The target was a DUF4351 domain-containing protein from Nostocaceae.

Target sequence: MSRLKVSEQKEAFRFLNRQLNRRFGEISLPIIEKMRLLSTEQLEILGEEFLDFSAISDLVTWLDRQK

Starting minibinder: SEEFRELKSDAKNLAISIQDLARILIRDKQPDLRGPVRKSQEAIRALQRRIDSETSLSSSERTKLRRILEIARDMIEDVEEMLDEAQ

Backbone model:
């Protein structure tokens, strides 16, 4: 994976994580570690899906479906 | 309600469009996005007025719509910070 693609994934993660923290408060380390494994494409999908989340449990459920 | 579903769709599409601006800046720090940012800010204000004036919404529905708009406001502020850093 190129340096630019790794940087894009990290920046996409940072952008989304800020929005999730504002909405749900501090996110636990186990959940953060699962999010770090997501591809840029999966982070884009999560960015659209989290708009419908009501609670942190919705994030956990969504992450479990990503395998 | 049908009004809730339409407003929710509009709010989600607006939030997604702002996410698209952020993705452009993450991939390519060149484009001047100040016009699109202004349009997004105007759209947020217009949608806020529609949500506030729609009397058919329940309290729960209005809260859900306001949450989406708050996410959009937060994202556009982050995009503005990203643009300022790219200068």

Nothing was tested at the bench: all structures and effects on binding here were computed.

The first candidate combined K29->H and I68->M, and the prediction was a large setback. Binder loop residue K29 had formed a salt bridge with target E11, which histidine did not keep. On helix 3, M68 only grazed target L51, as isoleucine had, while binder R67 lost contact with target R23. Either substitution could have been responsible, and the starting design remained the reference.

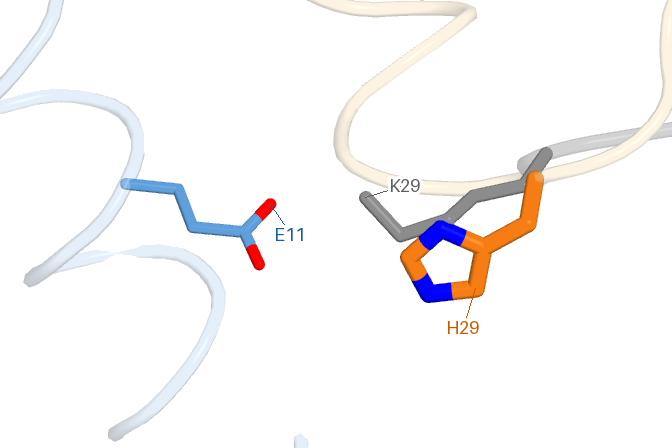
K29->H beside target E11, with the old side chain in gray, the new one in orange and target residues in blue. Dashes in these pictures mark polar contacts in a single prediction; the discussion ignores those that don't recur across predictions.

Taken as a pair, D74->N and E77->S gave a variant predicted to bind more tightly than the reference. On binder helix 3, N74 rested against target R22 just as aspartate had, and position 77 had no lasting contact before or after. Two negative charges were gone, but the contacts did not explain the gain. This candidate became the reference.

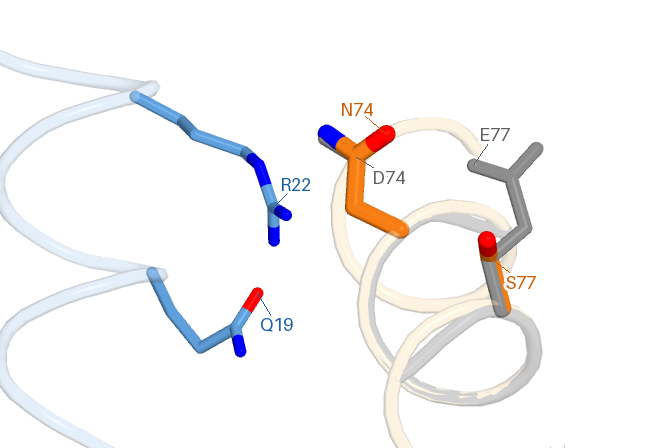
D74->N and E77->S, shown with target Q19 and R22.

With K12->Y and Q19->N, both on helix 1, predicted binding was diminished. Tyrosine still touched target L51 but could not replace lysine's salt bridge to target D52, and binder K8 lost its bridge to D52 too. The shorter N19 stayed against target G47 without glutamine's hydrogen bond to that backbone. Leaving D52 unpaired was a plausible cost, and the pair was dropped.

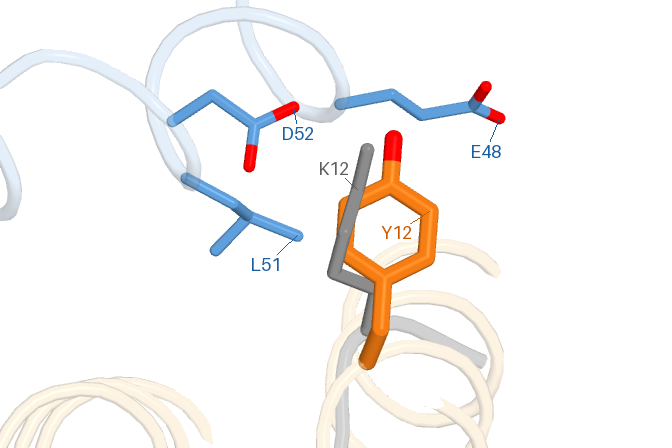
K12->Y, shown with target E48, L51 and D52.

The modelled interaction suffered badly with I68->D and D78->K. Binder D78, on helix 3, had lain against target F15, bridged to target R18 and R22, and hydrogen-bonded to target Q19. Lysine lost those polar links and put a positive charge beside R18, probably causing repulsion. D68 also gave up a faint contact with target L51. Neither was kept.

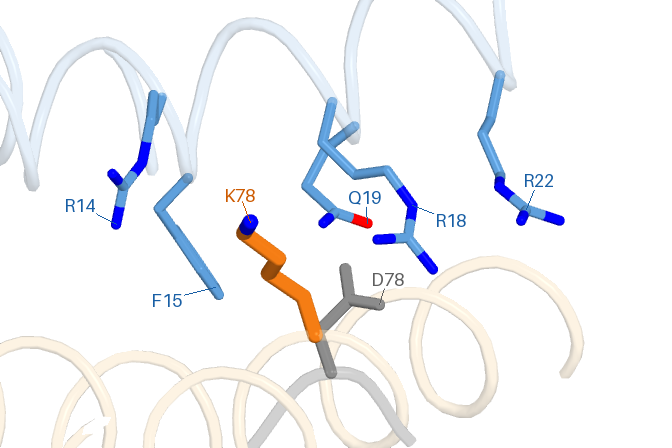
D78->K among target R14, F15, R18, Q19 and R22.

For A15->E with A22->Q, the computed result was a major setback. These helix 1 alanines had sat against target L51 and F15, respectively. With longer, polar side chains in their place, the binder could not be placed reliably on the target. Crowding of those hydrophobic contacts was a reasonable guess, though there was no dependable structure to check it against. The reference stood.

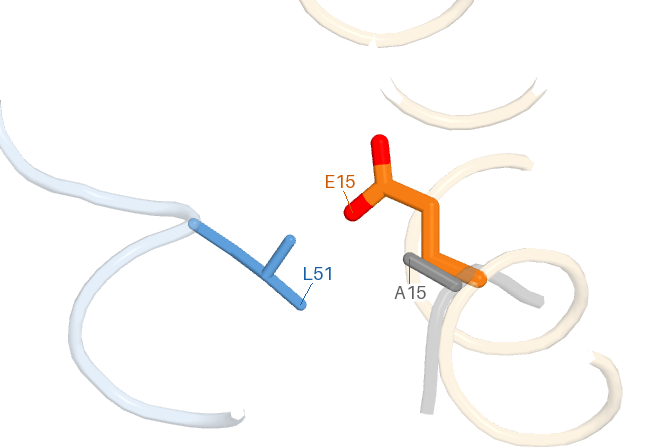
A15->E next to target L51.

The variant carrying A15->L and E81->S was expected to bind far less tightly than the reference and was discarded. Leucine still met target L51, but nearby binder residues K8, K12 and I16 lost contacts with target D52, L51 and E48, respectively. That suggested even a hydrophobic side chain could be too big here. Serine also removed the helix 3 salt bridge from E81 to target R18, so the blame could not be divided.

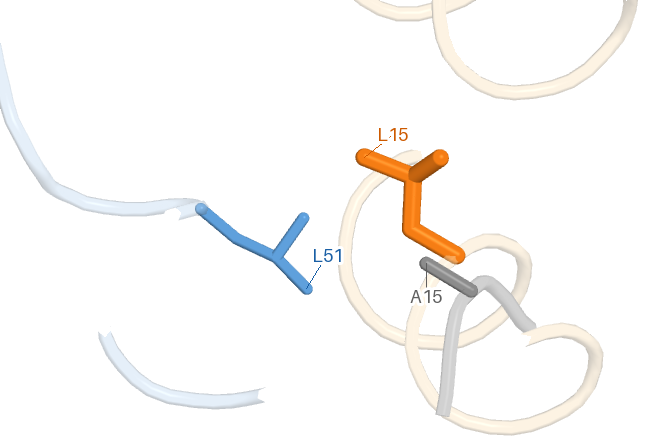
A15->L next to target L51.

Next came I16->D with Q19->E, and modelled binding weakened. Binder I16 had leaned on target E48, and aspartate now set a negative charge beside that glutamate. E19 stayed against target G47 but lost the backbone hydrogen bond. Adding acids to an already acidic patch probably hurt, and both were left behind.

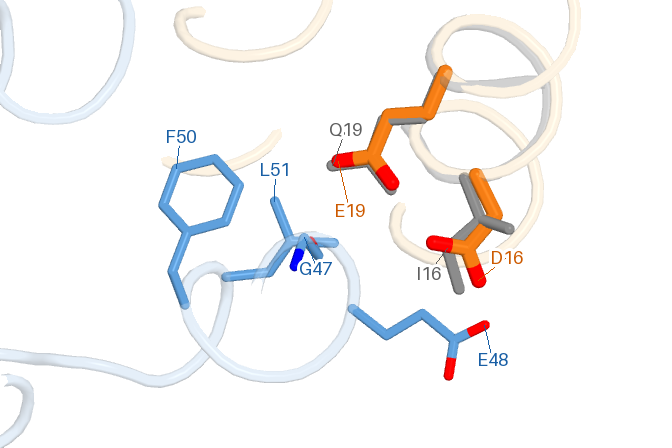
Q19->E and I16->D facing target G47, E48, F50 and L51.

The predicted interaction also suffered with K12->E and R27->T. Binder E12 still touched target L51, but attraction to target D52 became likely repulsion. Farther along helix 1, threonine touched target E8 without the salt bridge that arginine made in the reference. A new bridge from binder K64 to D52 apparently did not compensate, so the reference was unchanged.

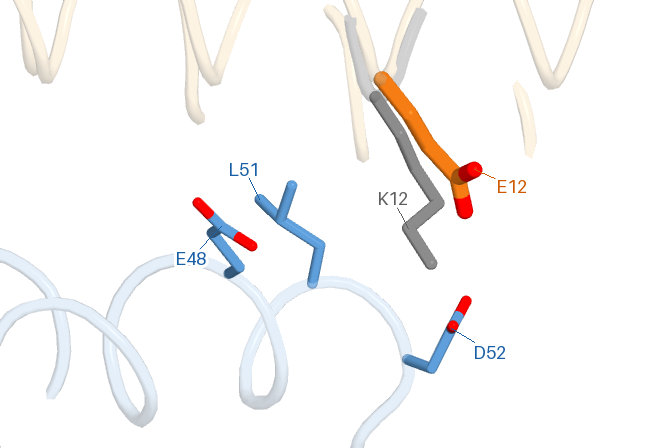
K12->E, shown with target E48, L51 and D52.

In the predictions, A22->V with R23->E amounted to a setback. Valine kept alanine's contact with target F15, with extra bulk. Binder R23, on helix 1, had bridged to target E44, whereas glutamate faced it with the same charge. E23 and binder D20 did pair with target R3, and E23 reached target L4, but these gains seemed insufficient. The candidate was set aside.

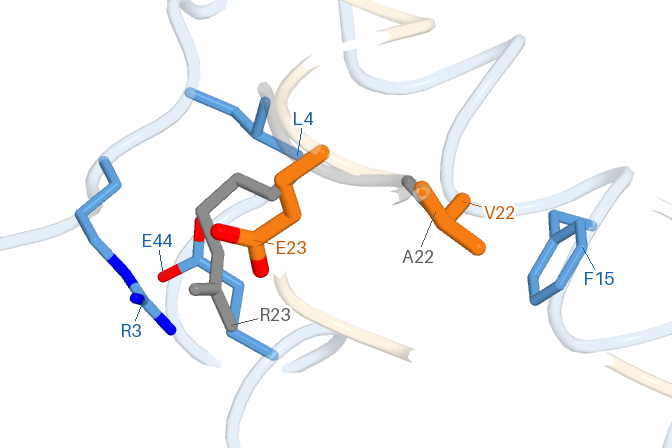
R23->E and A22->V, shown with target R3, L4, F15 and E44.

Together, R27->K and I68->L were predicted to bind about as tightly as the reference. Lysine still touched target E8 and moved its salt bridge to target E44. Leucine made fuller contact with target L51, while binder K12 slipped off it. Both substitutions preserved side-chain character, which may be why they were tolerated, but neither was carried forward.

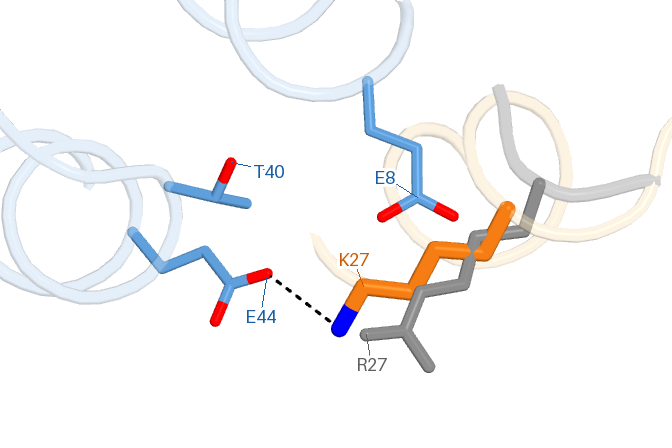
R27->K, shown with target E8, T40 and E44.

With A15->N and R23->K, computed binding was sharply diminished. Asparagine put a larger, polar group against target L51, fitting the idea that binder position 15 had little room. K23 still touched target E44 but made no salt bridge, despite retaining the positive charge. Their separate effects were unknown, and the reference held.

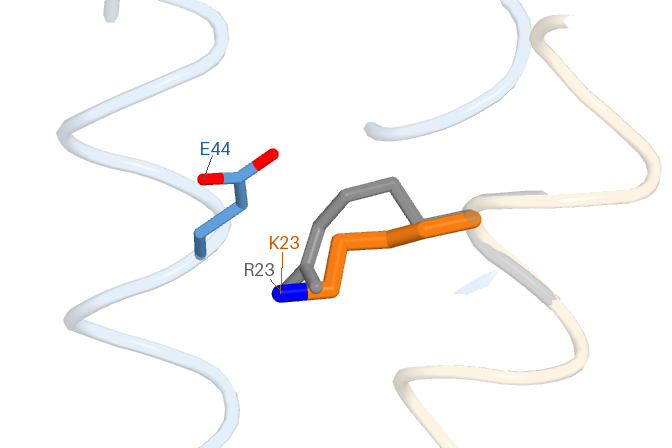
R23->K beside target E44.

The modelled interaction lost ground with I16->L and I26->V, both on helix 1. Leucine kept the contact with target E48. Binder I26 had spanned target E8 and E11, while the shorter valine reached only E11. Reduced coverage of those glutamates' carbon chains may have mattered, as may the changed shape at 16. Neither was adopted.

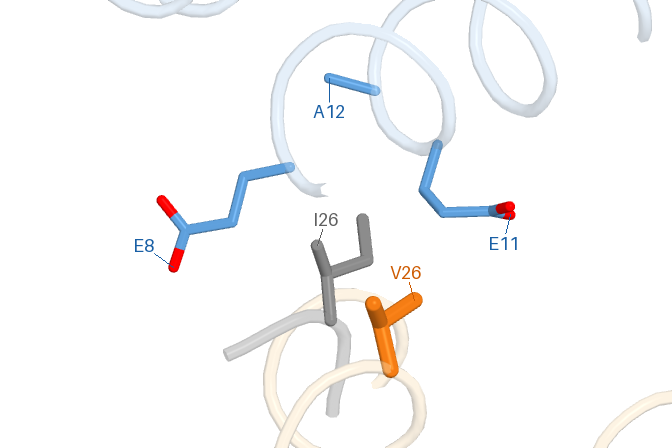
I26->V, shown with target E8, E11 and A12.

The computed verdict on I26->K with E81->I was a setback. Binder K26 gained a salt bridge to target E11 but no longer touched target E8, and I81 gave up the bridge to target R18. The new charge pair evidently did not cover the losses, and the reference stayed.

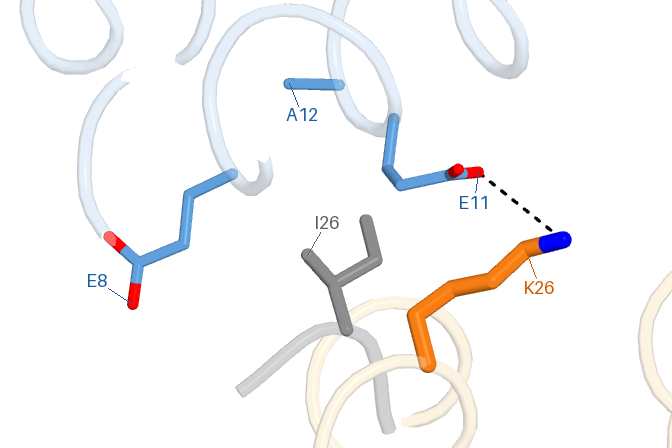
I26->K, shown with target E8, E11 and A12.

A22->M plus D78->E gave a variant expected to bind much less tightly than the reference. Methionine still touched target F15, but binder M82 lost its contact with that ring, perhaps through crowding. Glutamate kept the bridge to target R18 while losing the links to target R22 and Q19. Position 78 therefore seemed to need aspartate's length as well as its charge. Both were dropped.

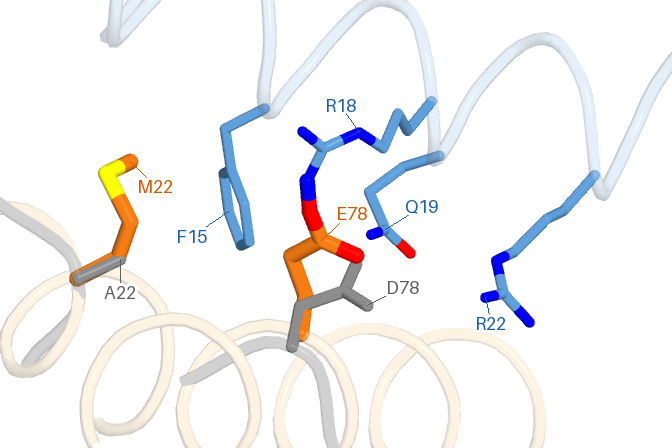
D78->E and A22->M around target F15, R18, Q19 and R22.

For I16->N with V79->W, predicted binding fell steeply. Binder N16 only brushed target G47, E48 and L51. On helix 3, the much larger tryptophan made less contact with target F15 than valine had. Binder D78 lost its bridge to target R18, and binder I26 and R27 came off target E8. Although new contacts appeared elsewhere, this looked like a disturbed fit, and the candidate was rejected.

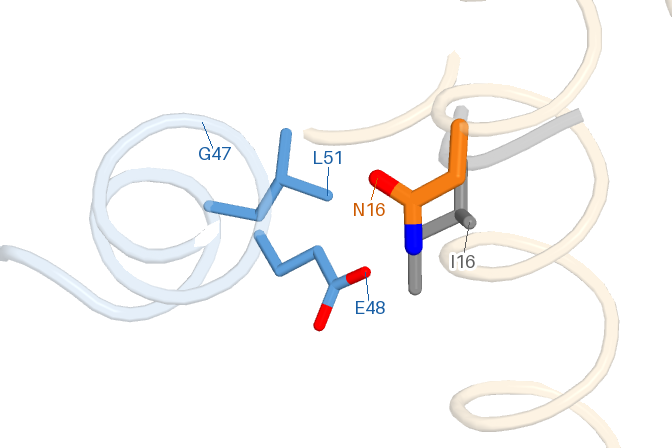
I16->N, shown with target G47, E48 and L51.

The computed interaction suffered severely with D78->W and V79->W. No trustworthy bound arrangement emerged, so new contacts could not be read. Both original binder residues had touched target F15. Adjacent tryptophans probably overfilled that area, besides removing the acid that paired with target R18 and R22. The reference was retained.

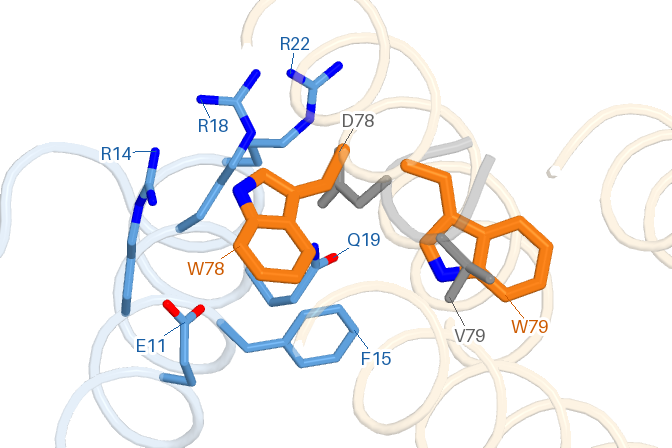
D78->W and V79->W, shown with target E11, R14, F15, R18, Q19 and R22.

I26->Q with M75->F came out as a large predicted setback. Binder Q26 touched target E11 but lost E8, as valine and lysine had. On helix 3, phenylalanine kept methionine's contacts with target F15 and Q19 and added target F50, yet binder M82 came away from F15. The rigid ring may have fitted less well than a flexible methionine. Neither was kept.

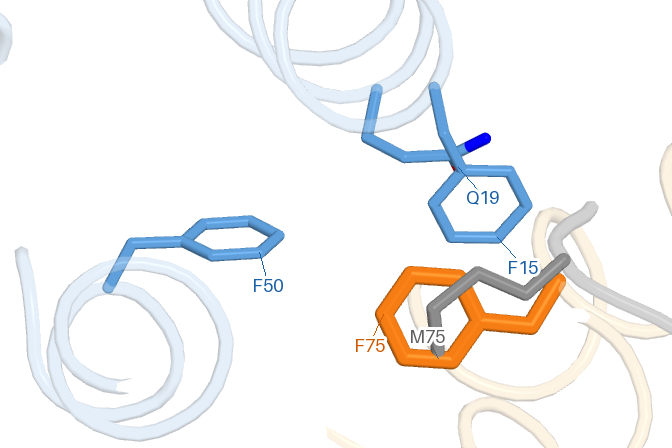
M75->F among target F15, Q19 and F50.

Combined, Q19->L and D20->G were predicted to bind more tightly than the reference. Binder L19 gave up the backbone hydrogen bond but lay against both target G47 and E48, so that bond was apparently dispensable. Position 20 had no lasting contact either way, though glycine removed an acid that had approached E48 in some other candidates. Binder I26 gained target A12, binder R27 bridged to target E44, and binder K12 left target L51. Better nonpolar coverage, less negative charge or both could account for the gain. This candidate became the reference.

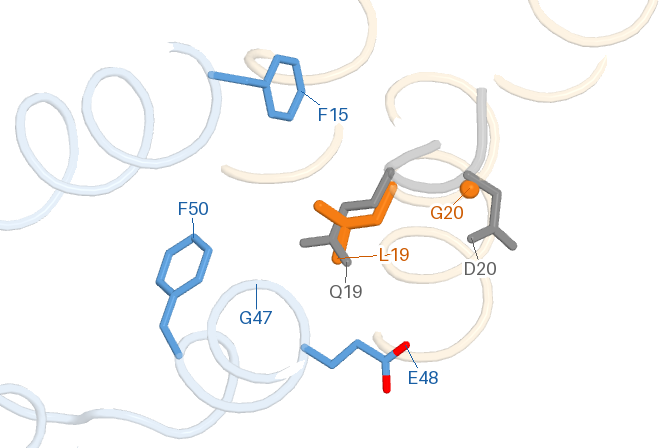
Q19->L and D20->G, shown with target F15, G47, E48 and F50.

That was the best design overall. It carried Q19->L, D20->G, D74->N and E77->S, had a confidently modelled interface, and was predicted to bind far better than the start.

Final sequence: SEEFRELKSDAKNLAISILGLARILIRDKQPDLRGPVRKSQEAIRALQRRIDSETSLSSSERTKLRRILEIARNMISDVEEMLDEAQ

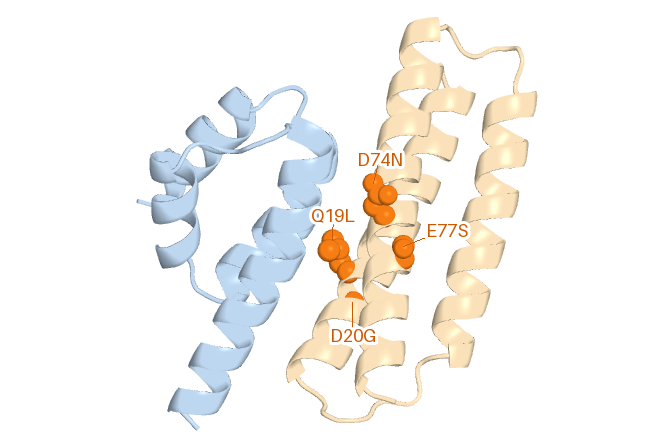
The whole final complex, with the target in pale blue, the binder in pale orange and side chains that differ from the start as orange spheres.

Every candidate changed two positions, so the preferences at single positions remained inferences. The predictions favored a snug hydrophobic center, with binder A22, M75, V79 and M82 around target F15, binder A15 against target L51, and binder I71 against target R23, F50 and L51. Along helix 1 they favored isoleucine at 16 against target E48, leucine at 19 over target G47 and E48, and isoleucine at 26 across target E8, E11 and A12.

Around that center, they favored matching charges. Binder K8 and K12 paired with target D52, and binder R23 and R27 lay by target E44, with R27 supplying the final salt bridge and lysine tolerated there. On helix 3, binder D78 engaged target R18, R22 and Q19, with binder E81 also bridging to R18. Neutral residues suited binder positions 20, 74 and 77.

The predictions argued against enlarging binder A15 or A22, putting aromatic rings at 75, 78 or 79, and placing acids at 12, 16, 19 or 23, opposite the target's own. They also disfavored replacing binder I26, E81 or D78, even when the replacement for D78 kept its charge.